# Fitting a nanobody to a DUF2226 domain-containing protein

How can a binder grip a surface that is both charged and oily? The chosen site on this DUF2226 domain-containing protein from Syntrophoarchaeum is mostly helical, mixing acidic residues and lysines with leucine, valine, methionine and threonine. Covering nonpolar groups is generally favourable, but burying a charge without a partner is costly. All structures and binding outcomes here are computed, not measured.

Target sequence: MEIDAYRMAGGKLLLTIGRLNIELEEEYANELRKQLEMTEWLEGLLELDEERLDDFREDMLVLITTESEIEMAPREKGLATQFMKGEYTKATLKNILELGMRADIDATRRIVSKYLS

Starting nanobody: QVKLEESGGGLVQAGGSLRLSCAASGRTDSILFMGWFRQTPGKERELVAAIFWKSGRAHYADSVKGRFTISRDNAKSTVYLQMNSLKPEDTAVYYCAALDLDDMDFYWGPGTQVTVSS

Backbone model:
Amino acid sequence: MEIDAYRMAGGKLLLTIGRLNIELEEEYANELRKQLEMTEWLEGLLELDEERLDDFREDMLVLITTESEIEMAPREKGLATQFMKGEYTKATLKNILELGMRADIDATRRIVSKYLS
Amino acid sequence: QVKLEESGGGLVQAGGSLRLSCAASGRTDSILFMGWFRQTPGKERELVAAIFWKSGRAHYADSVKGRFTISRDNAKSTVYLQMNSLKPEDTAVYYCAALDLDDMDFYWGPGTQVTVSS
């Protein structure tokens, strides 16, 4: 199965999957890019040892709590608290990545790249 | 709850130095990190420096890197901000802050004025 992606004018994204052509408006194309990046980051972060994850935790906590103010739903705050205590699960890592991207996606990319080579 | 008390602000000439102190009291065993924010009238508070309580790792705003140093004294539950090479744009009210691990909320000191004259 052949999959190709093309940038188009106005921020649109054209996906071709075999014979299927899917054109995404800018909003949905941007969301898809975020989700694909997050999936790759999550897989890599889950393979880190605890010492590296502790350092990642500190960098992300600075971003989401002090450099950028974001509002958290009760569930997001609960998962963030678990993360602060050193609980590194798919749920806590995904939640922190989503909060980081909401605060500053470029800063989140920079932090993640420090730990994933 | 955590209570924070700052000291050390004041008036200083450009190029000068000041040392701010912040003592924490009450429930301090759940502090994740402590730090300093600053605010000028009409603007939002901005982070200046933070130090993680267990690791001792420090983080600085780009505008103060190389000039300011944050440190801690665990025995006194106190953090310090050594401010060197001060500039007029450093003039602000400086607030000590602590992030509590148990409720994920900031606790704030009353603020101390730092004024840097040219």
């Amino acid at each position: 199965m052949e999959i190709d992606a093309y940038r188009m004018a106005g921020g649109k994204l054209l996906l071709t999957i075999g014979r299927l052509n899917i054109e995404l408006e800018e909003e949905y194309a941007n969301e898809l890019r975020k989700q694909l990046e997050m999936t790759e980051w999550l897989e890599g972060l889950l393979e880190l040892d605890e010492e590296r994850l502790d350092d990642f935790r500190e960098d992300m906590l600075v971003l989401i709590t002090t450099e950028s103010e974001i509002e958290m739903a009760p569930r997001e705050k609960g998962l963030a608290t678990q993360f602060m205590k050193g609980e590194y699960t798919k749920a806590t890592l995904k939640n922190i990545l989503e909060l980081g991207m909401r605060a500053d996606i470029d800063a989140t990319r920079r932090i993640v790249s420090k730990y994933l080579s | 709850q955590v209570k924070l008390e700052e000291s050390g602000g004041g008036l200083v000439q450009a190029g000068g130095s000041l040392r701010l102190s912040c003592a924490a009291s009450g429930r301090t065993d759940s502090i994740l990190f402590m730090g300093w924010f600053r605010q000028t009238p009409g603007k939002e508070r901005e982070l200046v420096a933070a130090i993680f309580w267990k690791s001792g790792r420090a983080h600085y705003a780009d505008s103060v890197k190389g000039r300011f140093t944050i440190s801690r004294d665990n025995a006194k539950s106190t953090v310090y901000l050594q401010m060197n090479s001060l500039k007029p744009e450093d003039t602000a009210v400086y607030y000590c802050a602590a992030l509590d691990l148990d409720d994920m909320d900031f606790y704030w000191g009353p603020g101390t004025q730092v004024t840097v004259s040219s």

Numbering runs sequentially along each chain, without an antibody scheme. Each step swaps binder residues in the parent sequence, the best design up to that point.

## Step 1: D105R

Asp105, in the binding loop CDR3, grazes target Lys77. Is arginine here positive, negative or null for affinity?

Prediction: Negative, most likely. The variant has no reliable pose, plausibly because arginine brings a positive charge near the lysine. Asp105 stays.

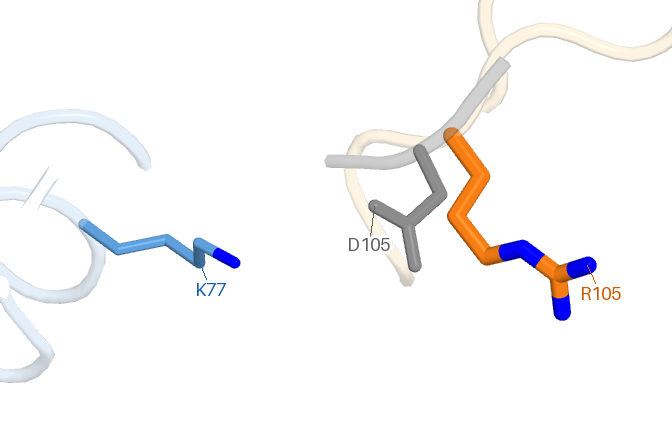
D105R beside target Lys77, with the old side chain gray, the new one orange and target residues blue. Each close-up shows one of several predicted models, with close polar atoms joined by dashes; the description keeps to bonds found in a majority of the models.

## Step 2: L101N

Leu101 in CDR3 rests against target Met84 and Lys85. What is the expected binding outcome of asparagine?

Prediction: Probably improved binding. Asn101 only brushes target Thr81, Met84 and Lys85. Binder Leu99 gains contact with target Met84, while binder Phe52 loses target Leu61. A polar side chain may suit the lysine's surroundings and let Leu99 settle. L101N enters the parent sequence.

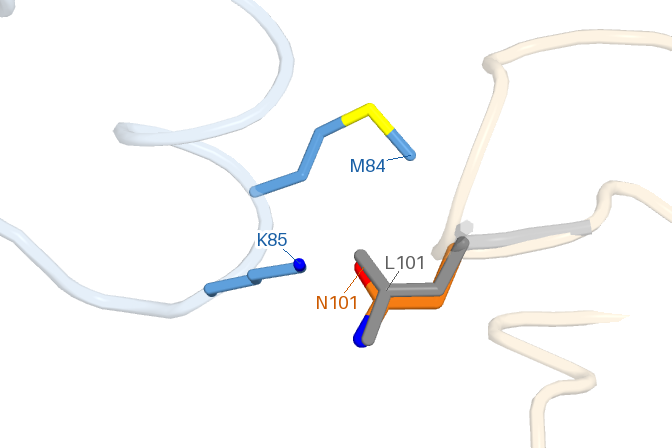
L101N with target Met84 and Lys85.

## Step 3: F52D

Phe52 in CDR2 lies against target Glu58 and Val62. Does aspartate favour binding or disfavour it?

Prediction: Disfavours it strongly. No dependable complex emerges. The swap removes a broad nonpolar surface and sets an acid beside a glutamate, and both probably hurt. Phe52 stays.

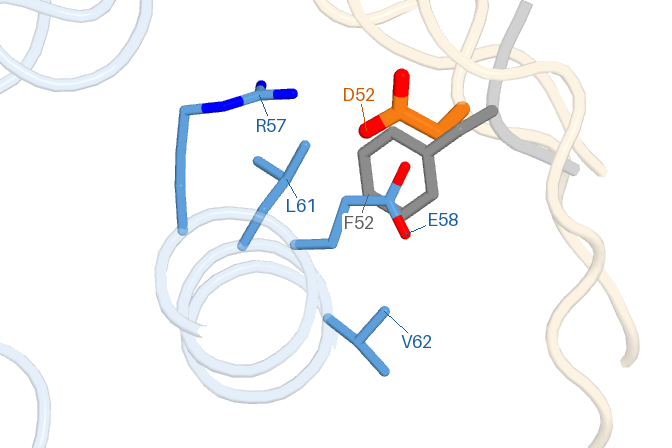
F52D with target Glu58, Leu61 and Val62.

## Step 4: F106L

Phe106 in CDR3 leans on target Thr65. Which binds more strongly, a leucine variant or the parent sequence?

Prediction: The variant appears stronger. Leu106 touches the threonine only lightly, and binder His59 gains contact with target Asp59. Less bulk may help the rest of the interface seat itself. F106L is carried forward.

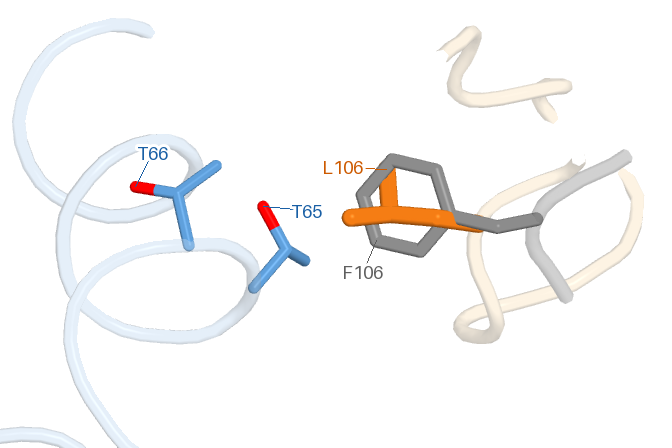
F106L with target Thr65 and Thr66.

## Step 5: F52L, R57H and D102E

Phe52 now covers target Glu58, Leu61 and Val62. Arg57 in CDR2 forms salt bridges with target Asp55, Glu58 and Asp59, and Asp102 in CDR3 forms one with target Lys85. If all three are swapped, does binding go down?

Prediction: Yes, it drops sharply. The pose becomes uncertain. Losing the ring or the arginine's charge could matter, but this step cannot separate the swaps. None is kept.

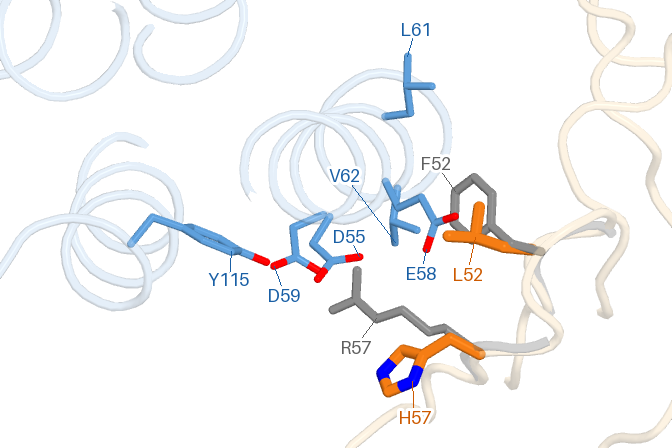
R57H and F52L, laid onto the earlier design's pose, with target Asp55, Glu58, Asp59, Leu61 and Val62.

## Step 6: F33H

Phe33 in CDR1 skims target Leu61, Thr65 and Thr66. Would you rate histidine positive, negative or null?

Prediction: Strongly negative, most likely. The binder cannot be placed with confidence. Such light contacts hardly explain the loss, though a smaller, more polar ring may fill this space poorly. Phe33 stays.

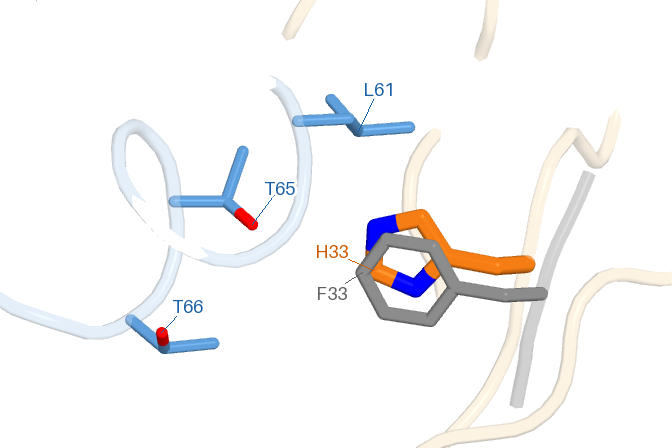
F33H with target Leu61, Thr65 and Thr66.

## Step 7: D103T

Asp103 in CDR3 sits just within reach of target Lys77 and Met84. What should we expect from threonine?

Prediction: Probably diminished binding. Thr103 grazes only Lys77. Binder Leu32 and Asn101 gain contacts with the target, while binder His59 and Met104 lose some. Removing a negative charge near the lysine may be the cost. Asp103 stays.

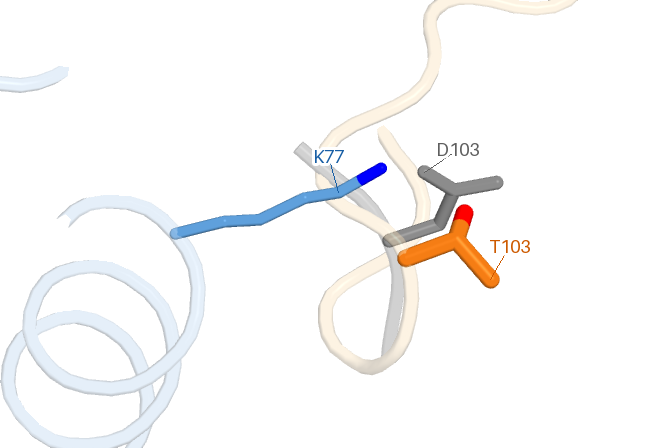
D103T with target Lys77.

## Step 8: N101L

Asn101 lightly touches target Thr81, Met84 and Lys85. Does restoring leucine, now alongside binder Leu106, favour binding?

Prediction: It disfavours it heavily. No trustworthy pose remains. This agrees with step 2 and suggests that a small polar residue suits the spot better than leucine. Asn101 stays.

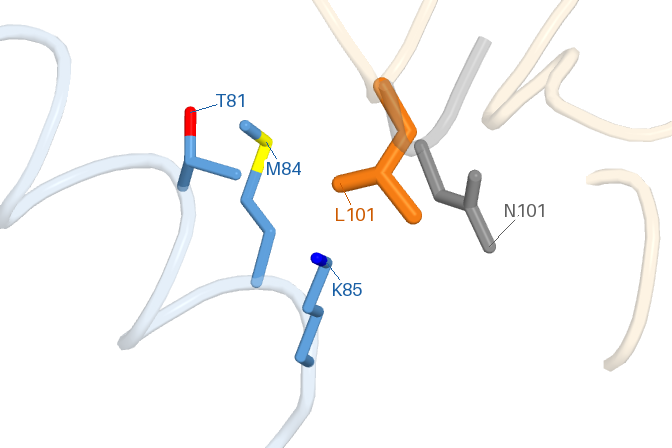
N101L with target Thr81, Met84 and Lys85.

## Step 9: M104V

Met104 in CDR3 nestles among target Met72, Lys77, Ala80 and Met84. Which binds more strongly, the valine variant or the parent sequence?

Prediction: The variant looks stronger. Val104 keeps all those partners except Ala80. Binder Leu99 reaches target Leu61 and framework Glu44 hydrogen-bonds to target Ser68, while binder Arg57 loses some packing against target Asp55. A branched, less flexible side chain may fit at lower cost. M104V joins the parent sequence.

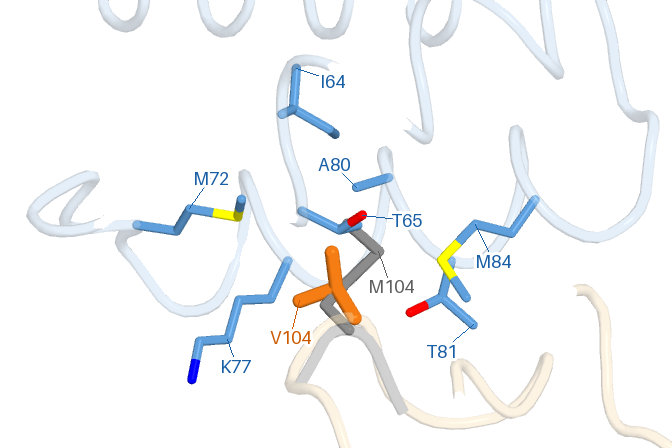
M104V with target Met72, Lys77, Ala80 and Met84.

## Step 10: F33P, L99A and D105N

Phe33 brushes target Leu61, Thr65 and Thr66. Leu99 in CDR3 presses against target Leu61, Thr65 and Met84, and Asp105 now forms a salt bridge with target Lys77. Does binding go down with these swaps?

Prediction: Yes, steeply. The modelled complex is unreliable. Proline constrains the backbone, alanine removes nonpolar bulk and asparagine removes a charge, so any could contribute. All are discarded.

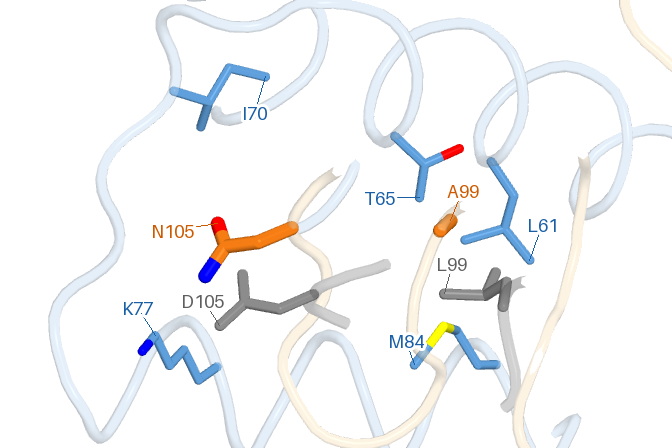
L99A and D105N with target Leu61, Thr65, Lys77 and Met84.

## Step 11: L32I, N101L and V104M

Leu32 in CDR1 contacts target Met84, Asn101 meets target Lys85, and Val104 sits against target Met72, Lys77 and Met84. Are these swaps together positive, negative or null?

Prediction: Very negative, most likely. Ile32 makes only glancing contact, although Leu101 adds target Met84 and Met104 adds target Ile64 and Ala80. Binder Glu44, Arg57 and Leu99 each lose an interaction. Undoing two earlier gains probably contributes, while the effect of L32I remains unknown. The parent sequence stands.

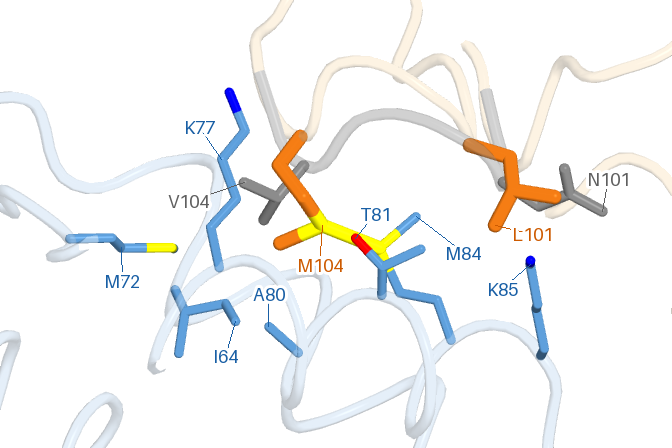
V104M and N101L with target Ile64, Met72, Ala80, Met84 and Lys85.

## Step 12: L106Y

Leu106 now rests against target Thr65. What is the expected outcome of tyrosine?

Prediction: Probably much diminished binding. Tyr106 keeps the contact and adds a hydrogen bond to Thr65, but binder Leu99 loses target Leu61. Leucine also outdid phenylalanine, so a ring here may crowd the interface by more than a hydrogen bond can repay. Leu106 stays.

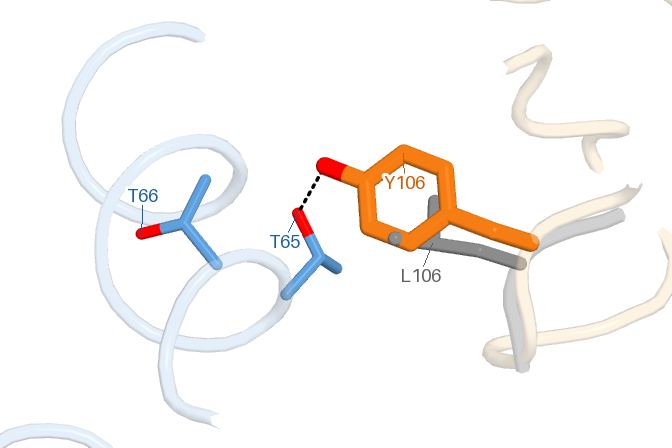
L106Y with target Thr65 and Thr66.

## Step 13: V104I

Val104 touches target Met72, Lys77 and Met84. Does the slightly larger isoleucine favour binding or disfavour it?

Prediction: Neither, it seems. Ile104 also reaches target Ile64, Thr65 and Ala80, without evident benefit. Both residues branch close to the backbone, unlike methionine, so shape may matter more than reach. Val104 stays.

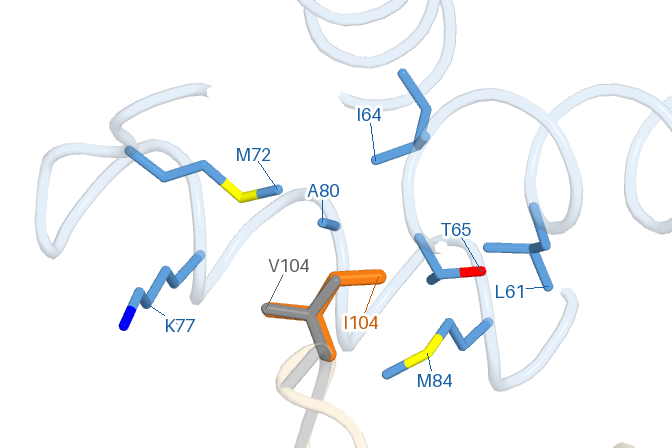
V104I with target Ile64, Thr65, Met72, Lys77, Ala80 and Met84.

## Step 14: R57H

Arg57 pairs with target Asp55, Glu58 and Asp59 and hydrogen-bonds to the Asp55 backbone, but lies near the like charge of target Lys114. Which binds more strongly, the histidine variant or the parent sequence?

Prediction: Neither; they look equivalent. His57 lies against Glu58 and hydrogen-bonds to it. That, with relief from the lysine's repulsion, may offset the lost salt bridges. It also makes R57H a less likely sole cause of the loss in step 5. Arg57 stays.

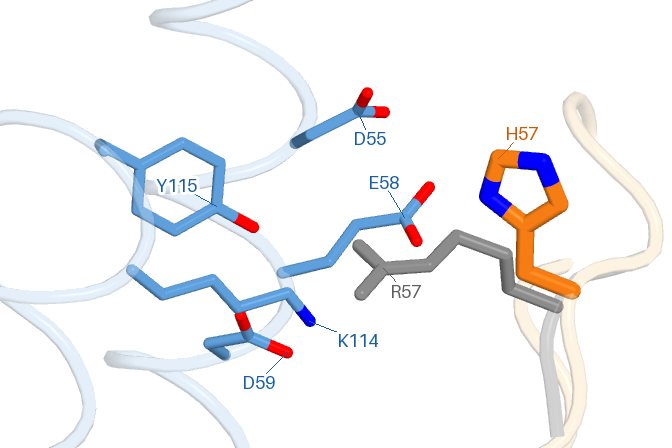
R57H with target Asp55, Glu58, Asp59 and Lys114.

## Step 15: L99F

Leu99 spans target Leu61, Thr65 and Met84. If phenylalanine replaces it, does binding go down?

Prediction: Yes, it falls a long way. No convincing pose is found. Both side chains are nonpolar, so the rigid ring is probably too bulky or wrongly shaped for the space. Leu99 stays.

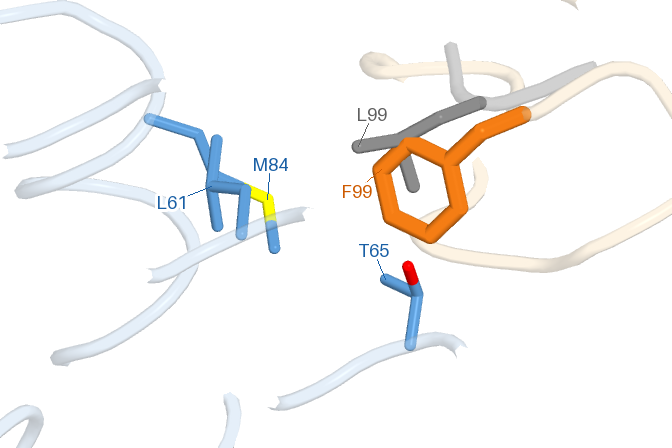
L99F with target Leu61, Thr65 and Met84.

## Step 16: R57A

Arg57 still engages target Asp55, Glu58 and Asp59. Is alanine positive, negative or null for affinity?

Prediction: Negative, most likely. Ala57 scarcely reaches Glu58. Since histidine is tolerated, the position seems to need a side chain that can bond to the acids, though not necessarily a full charge. Arg57 stays.

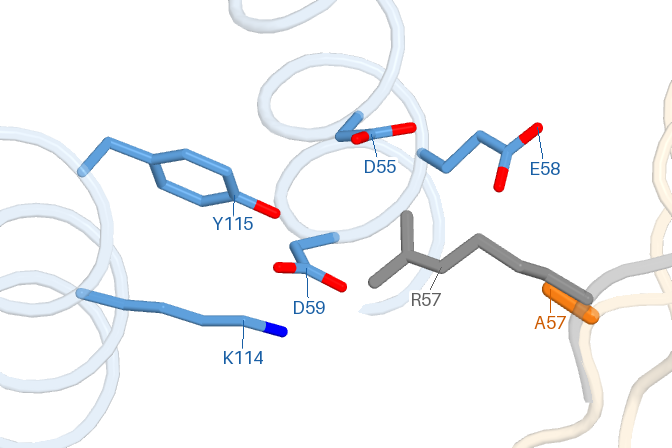
R57A with target Asp55, Glu58 and Asp59.

## Step 17: F33Y, S55R and D102E

Phe33 grazes target Leu61, Thr65 and Thr66. Ser55 in CDR2 hydrogen-bonds to target Glu58, and Asp102 pairs with target Lys85. What is the expected outcome of swapping all three?

Prediction: Probably improved binding. Tyr33 lies against target Val62 and hydrogen-bonds to Thr65. Arg55 forms salt bridges with target Asp55 and Glu58 and a hydrogen bond to the backbone of target Asp54. Glu102 keeps the bridge to Lys85. Elsewhere, binder Arg57 regains packing against target Asp55, while binder Glu44 loses target Ser68 and binder Val104 loses target Lys77. The new polar bonds plausibly help, but no single swap can take the credit. All three are carried forward.

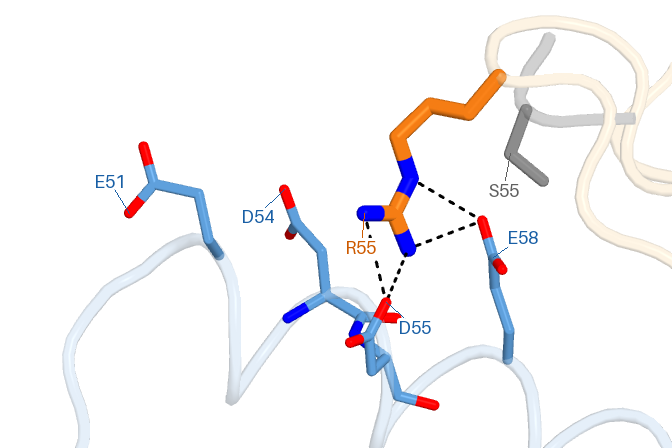
S55R with target Asp54, Asp55 and Glu58.

## Step 18: D100M

Asp100 in CDR3 has only marginal contact with target Met84. Does methionine favour binding or disfavour it?

Prediction: Neither, apparently. Met100 is just as peripheral. Binder Val104 regains target Lys77, while binder Glu102 loses its bridge to target Lys85. This position probably contributes little directly. Asp100 stays.

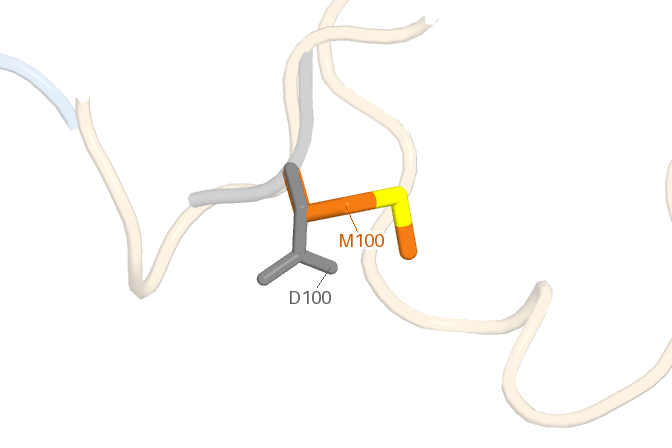
D100M, with no target residue close enough to be drawn.

## Step 19: V104D

Val104 sits against target Met72 and Met84. Which binds more strongly, the aspartate variant or the parent sequence?

Prediction: The parent sequence binds more strongly. Asp104 keeps only Met72, and binder Asp105 loses its salt bridge to target Lys77. A charge is probably a poor match for the methionines. Val104 stays.

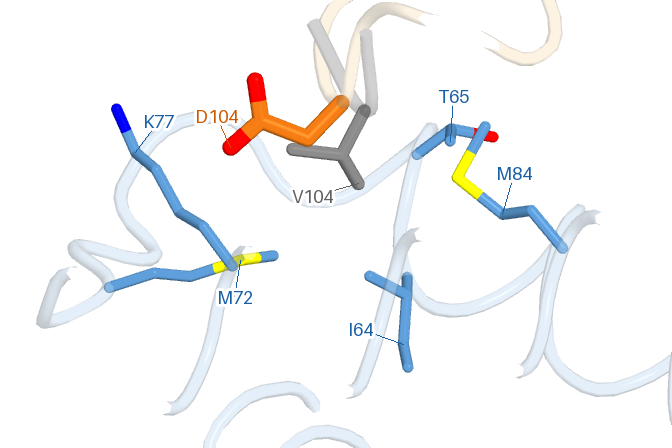
V104D with target Met72, Lys77 and Met84.

## What this target wants from a binder

The best design comes from step 17 and carries F33Y, S55R, L101N, D102E, M104V and F106L. It has a confidently modelled interface and is predicted to bind far better than the starting nanobody.

Final sequence: QVKLEESGGGLVQAGGSLRLSCAASGRTDSILYMGWFRQTPGKERELVAAIFWKRGRAHYADSVKGRFTISRDNAKSTVYLQMNSLKPEDTAVYYCAALDNEDVDLYWGPGTQVTVSS

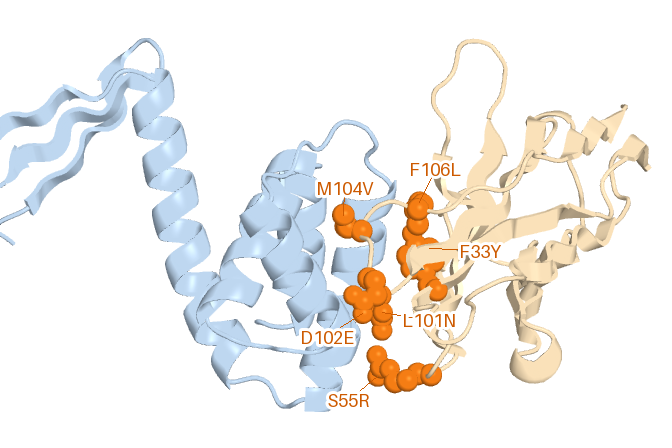
The final complex, with the target pale blue, the binder pale orange and side chains that differ from the start as orange spheres.

The predictions favour nonpolar side chains of well-matched size over the target's Leu61, Val62, Thr65, Met72 and Met84. On the binder, that means phenylalanine at 52, leucine at 99 and 106, and valine or isoleucine at 104. Binder position 33 appears to suit phenylalanine or tyrosine, and framework Phe37 and Leu47, never varied, cover target Thr66.

Around that core, they favour complementary polar groups. Binder Arg55 and Arg57 face the target's acidic Asp55, Glu58 and Asp59, with histidine tolerated at 57. Binder Glu102, Asp103 and Asp105 supply negative charge near target Lys85 and Lys77, and asparagine is preferred to leucine at binder position 101. The support for Tyr33, Arg55 and Glu102 is joint, since they arrive together.

On the binder, the predictions argue against rings at 99 and 106, aspartate at 52 and 104, histidine at 33, alanine at 57, threonine at 103 and arginine at 105. Extra contacts alone are a poor guide here: computed binding seems to depend more on whether each side chain lets its neighbours fit.